The target was a DUF5640 domain-containing protein.

Target sequence: MKQFYLLAIVATLITACDGLKAIPSEKKSYIGTWQGEYMAITITSDAKINYKYKKDTVSKTIQAPIFEFIGNDFKVSVSGLNTVFVVSKVPYFEDGVWKMVIDDQLVIRKNALYL

Starting antibody Fv, numbered sequentially along each chain: VH: QVQLVQSGAEVKKPGASVKVSCKASGYDFEYDFISWVRQAPGQGLEWMGWILPSLGNTNYAQKLQGRVTMTTDTSTSTAYMELRSLRSDDTAVYYCARGTMDMPFLLDLWGRGTLVTVSS VL: DIQMTQSPSSVSASVGDRVTITCRASQGIDNYLAWYQQKPGKAPKLLIYAASNLQSGVPSRFSGSGSGTDFTLTISSLQPEDFATYYCQQHLSTRLTFGGGTKVEIK

Folding the sequences together gives this model.
């Protein structure tokens, strides 16, 4: 009988000197909380991410600073290992919402201030 | 200083066109929206449309569809509104106004307005 | 498009009076309602967004309430500088619409 395990990855900041301190102005549109079918990612103005993924029995969580932008893509370091988030479509406005395509998922930006 | 600076007053004859400019300064022009709103003398506010500079996509009020064109020049942070086939009831003050990326349809910053007079 | 019906069209009031202006949307807009103040010869100025949030620099005598379809702007104690025309505007739809305006004038 095989057991399935839920895997969770907790990332920590490795060093402040190696990561970005702020999102570059040309990447300002990336800032926000983005929700897709299998993932959610929050990208903050101080260049940090909170990423959650869940599909079937696979679960991942990454909390890490952004190390650098590589074209439209960005890289984070998690315990000395690099993870690249591929942005195949940069943020765009369609159907009354902001969208982008990241890690082959369409994500929609959550409205931040409708209270 | 965050501001929108509009071009000066215009006098036009019926059938002509007008193009009003709106120069933004003090904020990142590309990802914030520019709406155009007009006000006829003694009347209320009428939304004309908006443009998103980064993508060039627009949305126009149904009443003005086919007569209005909104454009931007991101190198100069300037938005333009062109209204064609002018009629006397197009006499109004024309405002540009900003909607931010987070609240695109809330108009938190306004230009001073541009009076366009259409008369025979 | 979402129709915005504003009432009354005008109100006569004295300094110190409590003034209430209403705005009704033709369909639910949650709390996506803004209020603007406009003085003669000037551009509109944002007062309130998301039904009840005061814009920075707006005096606390202004307040907004409501959700869904029915909204209210209240000036708790009218000041001389508050004589102006007030507009509501829904900011939910990609096609912005304004109320017809309410002129607040000296009694």

Every structure and every effect on binding described here was computed rather than measured.

## Trial 1: VH 32 and VH 102

Predicted affinity for the VH D32F, VH D102N variant went down sharply. VH D32, in CDR-H1, had made no steady target contact, whereas VH D102, in CDR-H3, had formed a salt bridge with target R109 and a backbone hydrogen bond to target Y114. The variant could not be placed reliably on the target. Asparagine keeps the shape of aspartate but lacks its charge, which offered one explanation, although the bulky phenylalanine might also have disturbed CDR-H1.

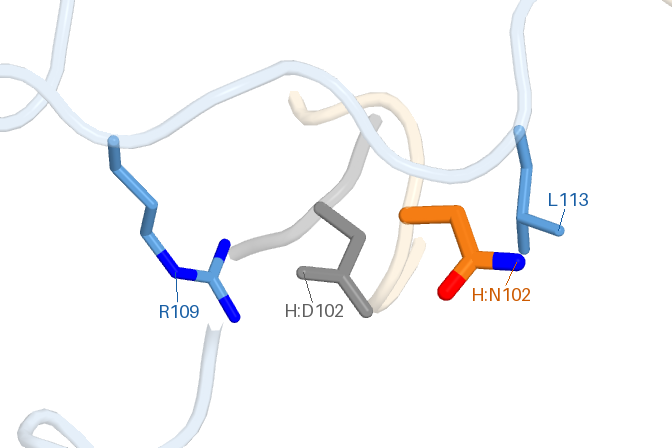
VH D102N near target R109 and L113, with the variant laid onto the earlier design's pose, the old side chain in gray, the new one in orange and target residues in blue. Each close-up shows one of several predicted models, with close polar atoms joined by dashes; the discussion ignores those that don't recur across predictions.

## Trial 2: VH 52 and VH 103

Following VH L52W and VH M103I, the modelled complex was far less stable. VH L52, in CDR-H2, had rested against target W98, and VH M103, in CDR-H3, against target L113. No dependable binding mode emerged. Both replacements were hydrophobic, so shape was the likelier problem: tryptophan is much larger than leucine, and isoleucine branches close to the backbone.

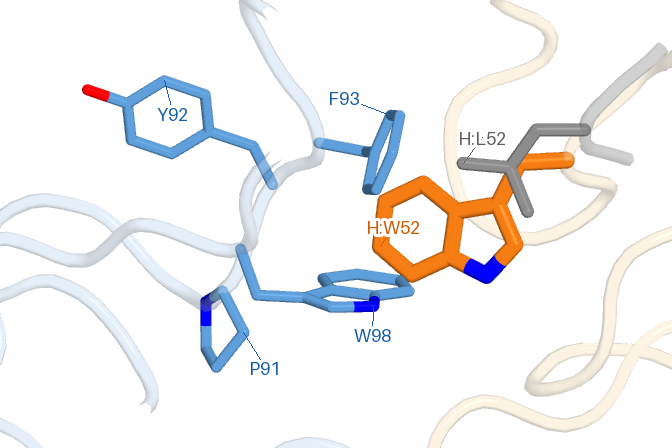
VH L52W with target P91, Y92, F93 and W98.

## Trial 3: VH 33 and VH 55

The pairing of VH F33A with VH L55H was predicted to be strongly unfavorable. VH F33, in CDR-H1, had packed against target F93 and W98, while VH L55, in CDR-H2, had lain against target Y92. The variant's position on the target was uncertain. Alanine could hardly fill the space of a phenyl ring beside these aromatic residues, though the histidine's share of the loss was unknown.

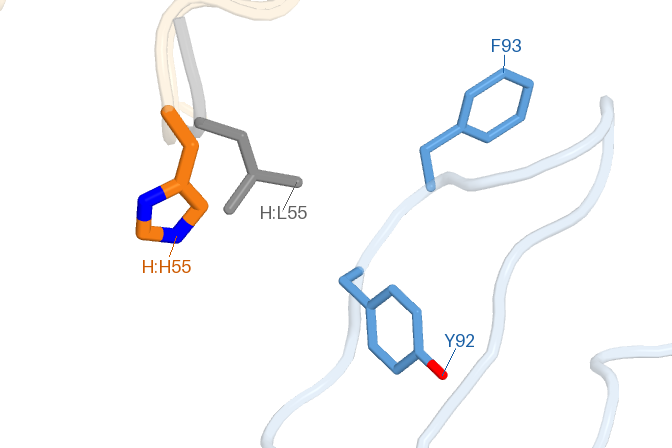
VH L55H near target Y92 and F93, with the variant laid onto the earlier design's pose.

## Trial 4: VH 55 and VH 101

With VH L55D and VH M101V in place, predicted binding fell steeply. Besides the contact of VH L55 with target Y92, this pair altered VH M101 in CDR-H3, which had reached target S29, W98 and R109 and made a backbone hydrogen bond to W98. Again there was no trustworthy pose. Short, branched valine probably could not span the same surface as methionine, but the two mutations were not separated here.

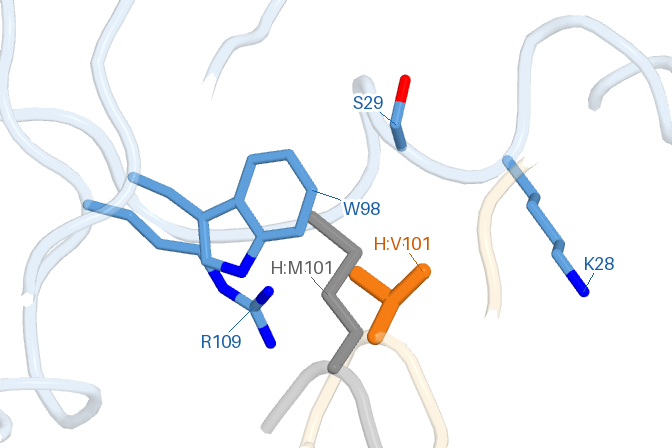
VH M101V with target K28, S29, W98 and R109.

## Trial 5: VH 57 and VL 31

Predicted affinity for the VH N57Q, VL N31K variant went up, and it replaced the starting design as the incumbent. VH N57, in CDR-H2, had only grazed target F93; glutamine, one methylene longer, formed a hydrogen bond to that residue's backbone. In CDR-L1, a glancing contact between VL N31 and target Y114 became proper packing with lysine, whose hydrocarbon stem can lie along an aromatic ring. VH D28 also gained a salt bridge with target K28. Extra reach plausibly helped at both mutated positions.

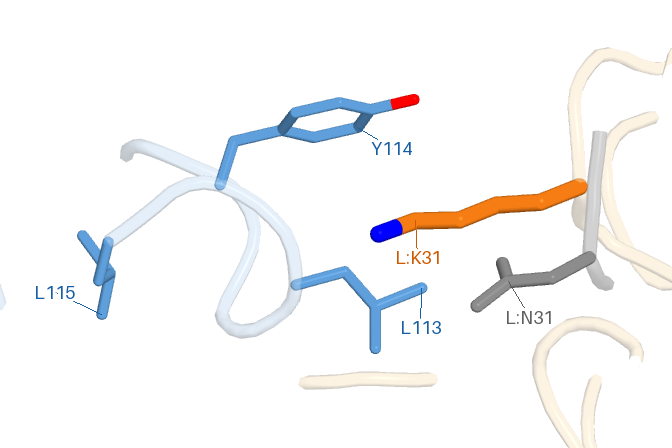
VL N31K with target L113, Y114 and L115.

## Trial 6: VH 28 and VH 101

Following VH D28R and VH M101N, the complex was predicted to be much less stable than the incumbent's. No reliable pose was found. Arginine put a positive charge in CDR-H1 where aspartate had paired with target K28. Asparagine, like valine before it, shortened the side chain that had stretched across target S29, W98 and R109, and it added polarity too. Either change could have accounted for the loss.

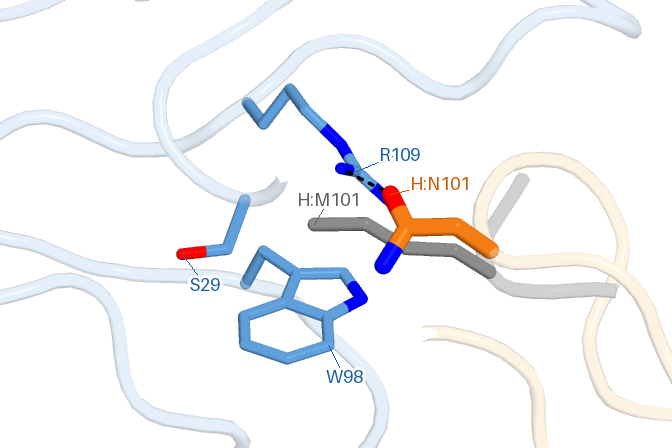
VH M101N with target S29, W98 and R109.

## Trial 7: VH 103 and VL 91

Together, VH M103L and VL H91F were favorable in the prediction, and both passed into the new incumbent. Leucine preserved the packing of VH 103 against target L113. In CDR-L3, VL H91 had lacked a steady target contact, but phenylalanine packed against that same L113. The pair appeared to give this target leucine a more complete hydrophobic surround.

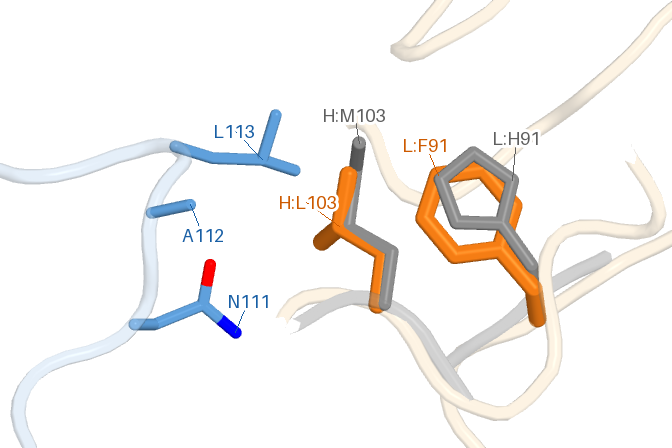
VH M103L and VL H91F with target N111, A112 and L113.

## Trial 8: VH 33 and VL 94

With VH F33P and VL T94I in place, computed binding fell far below the incumbent's. Proline lost the packing against target F93 and W98. In CDR-L3, isoleucine merely brushed target D95 and G96, much as threonine had brushed G96. Elsewhere, the backbone hydrogen bond of VH M101 moved from target W98 to R109, and VH D102 lost a contact with target A112. New packing of VH L55 on target F93 and VH L103 on target N111 did not compensate. As in trial 3, removing the ring at VH 33 was a likely cause.

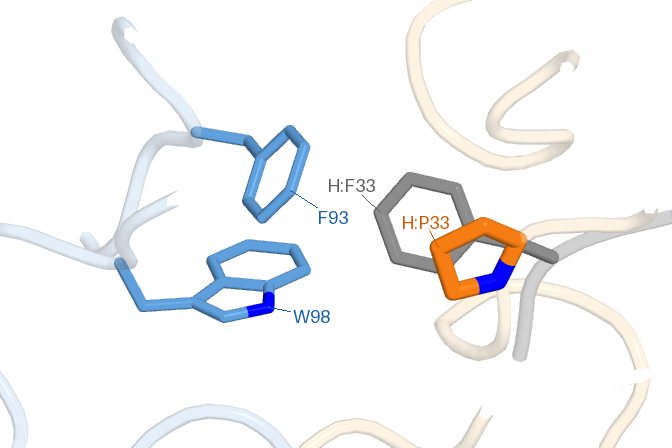
VH F33P with target F93 and W98.

## Trial 9: VH 57 and VL 94

Predicted affinity for the VH Q57E, VL T94A variant went down markedly. Glutamate gave up the hydrogen bond to the backbone of target F93 and scarcely met that residue, while alanine lost the faint contact with target G96. Glutamate matches glutamine in length but cannot normally donate a hydrogen bond, suggesting that the amide mattered as well as the reach. An effect of the alanine could not be excluded.

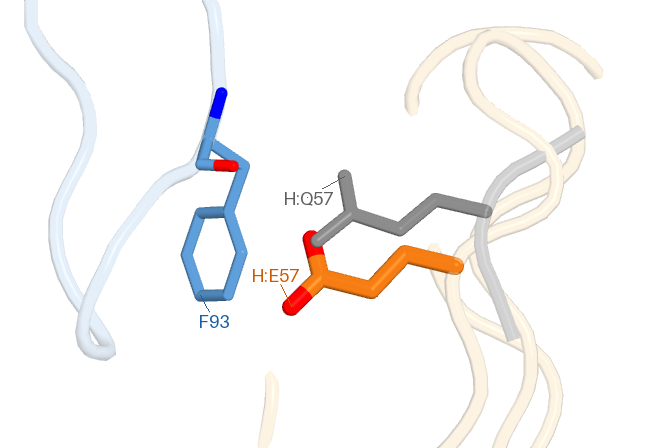
VH Q57E with target F93.

## Trial 10: VH 103 and VL 31

Following VH L103M and VL K31N, both returns to starting residues, the modelled complex was less stable. Methionine still packed against target L113, but asparagine lost the lysine's packing on target Y114 and only skimmed L113. Since VH Q57 and VL F91 remained, the result implied that at least one of VH L103 and VL K31 had contributed to the earlier gains.

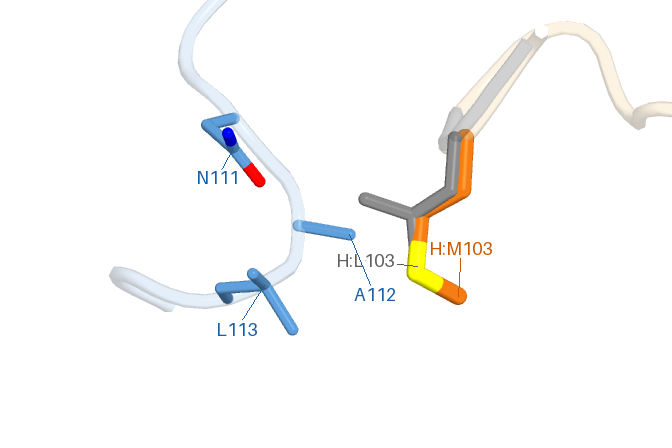
VH L103M with target N111, A112 and L113.

## Trial 11: VH 103 and VL 94

The combination of VH L103N and VL T94P was computed to be highly unfavorable. Where leucine had packed against target L113, asparagine made only marginal contact with target N111, A112 and L113. A polar amide was presumably a poor partner for a leucine side chain. Proline, however, lost the light contact with target G96 and might have strained CDR-L3. Each replacement of VL T94 had now accompanied a large loss, though never alone.

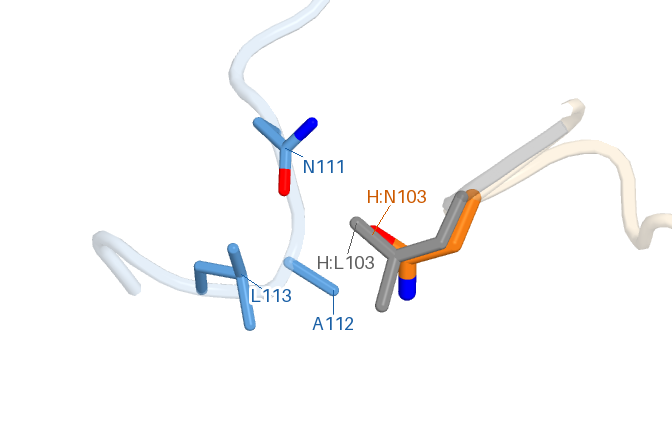
VH L103N with target N111, A112 and L113.

## Trial 12: VH 33 and VH 102

With VH F33W and VH D102S in place, predicted binding fell heavily. The variant had no well-defined pose. Serine removed the charge that had paired with target R109, echoing trial 1. Tryptophan kept an aromatic ring at VH 33, but might have been too large to fit against target F93 and W98 as phenylalanine had.

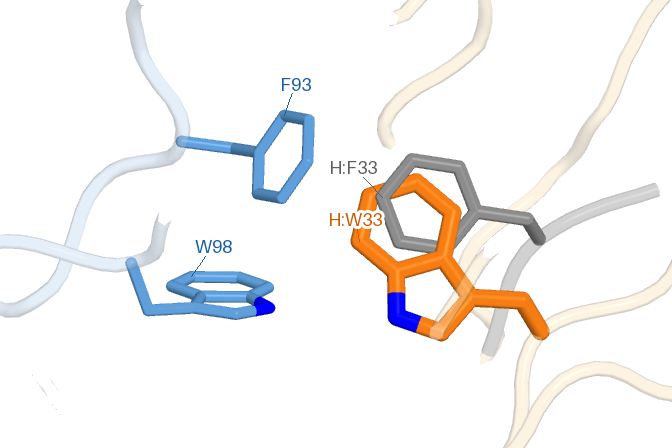
VH F33W with target F93 and W98.

## Trial 13: VH 55 and VL 53

Predicted affinity for the VH L55D, VL N53T variant went up, making it the incumbent. The contacts did not explain the gain. Aspartate lost the leucine's packing on target Y92, and VL 53, in CDR-L2, had no steady target contact before or after. Packing of VH D28 on target K28 and of VH P104 on target F93 also disappeared. The Y92 contact was evidently dispensable here, which pointed to VH M101V as the likelier cause of the loss in trial 4, although the backgrounds differed.

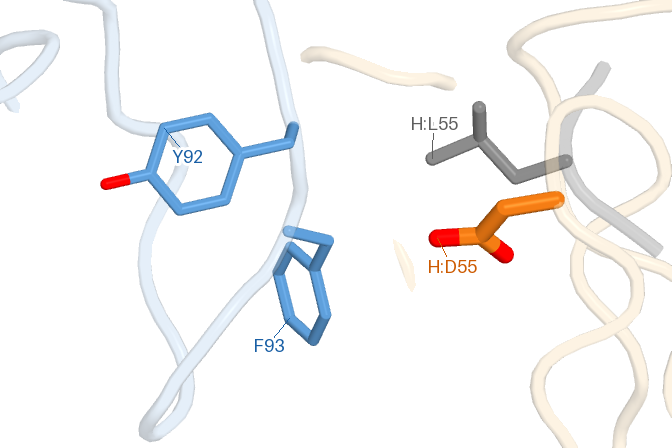
VH L55D with target Y92 and F93.

## Trial 14: VL 30 and VL 50

Following VL D30Y and VL A50W, the complex was predicted to be less stable. In CDR-L1, tyrosine lost the hydrogen bond that VL D30 had made to target Y114. In CDR-L2, tryptophan packed against target A112, whereas alanine had met L113. The pose shifted: VH D102, P104 and F105 gained contacts with target Y114, but VH L103 and VL K31 lost target L113, and VH D102 lost target A112. The added bulk seemed to have displaced L113 from its hydrophobic surround.

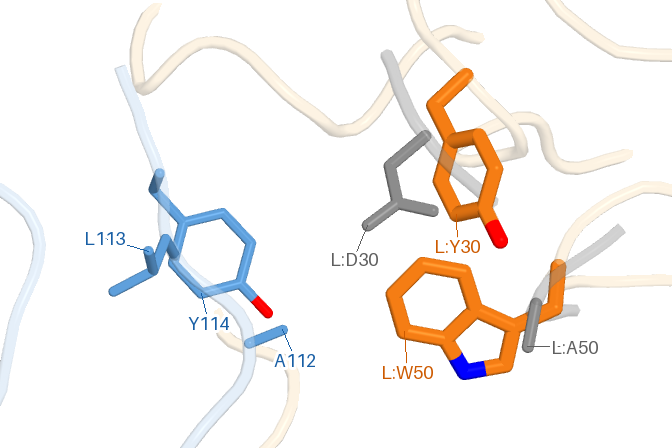
VL A50W and VL D30Y with target A112, L113 and Y114.

## The final design

The best design was that of trial 13, carrying VH L55D, N57Q and M103L with VL N31K, N53T and H91F. Its predicted binding was far better than the starting design's, and its interface was modelled with confidence.

Final sequence: VH: QVQLVQSGAEVKKPGASVKVSCKASGYDFEYDFISWVRQAPGQGLEWMGWILPSDGQTNYAQKLQGRVTMTTDTSTSTAYMELRSLRSDDTAVYYCARGTMDLPFLLDLWGRGTLVTVSS VL: DIQMTQSPSSVSASVGDRVTITCRASQGIDKYLAWYQQKPGKAPKLLIYAASTLQSGVPSRFSGSGSGTDFTLTISSLQPEDFATYYCQQFLSTRLTFGGGTKVEIK

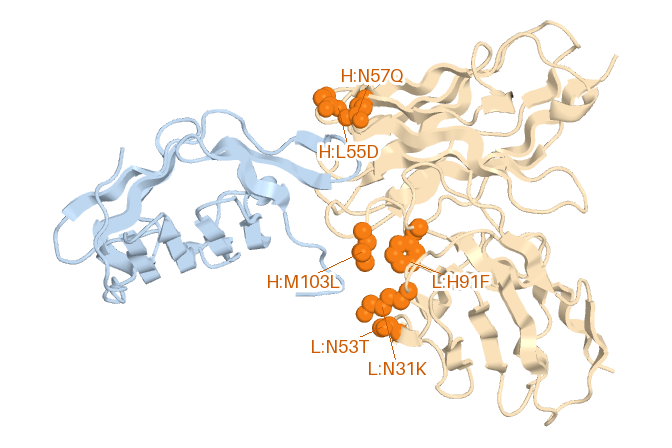
The whole final complex, with the target in pale blue, the binder in pale orange and the side chains that differ from the start as orange spheres.

## What the target asked of a binder

Because mutations came in pairs, preferences at single positions remained inferences. Against the strand residues F93 and W98 of the target, the predictions favored aromatic and aliphatic packing from VH Y31, F33, W50, L52 and F105, with glutamine at VH 57 to hydrogen-bond to the F93 backbone. They favored a long, flexible methionine at VH 101, spanning target S29, W98 and R109, and a negative charge at VH 102 opposite R109.

At the target's C-terminal loop, the predictions favored enclosing L113 with VH L103, VL F91 and a small VL A50. VL K31 and Y32 packed against both L113 and Y114 of the target, while VL D30 and Y32 supplied hydrogen bonds to target Y114 and N111, respectively.

The changes to avoid, on these predictions, were resizing VH F33, shortening VH M101, neutralizing VH D102, and placing an acid at VH 57 or a polar or beta-branched residue at VH 103. Tryptophan at VH 52 or VL 50, tyrosine at VL 30, arginine at VH 28 and replacements of VL T94 also appeared only in variants with weaker predicted binding.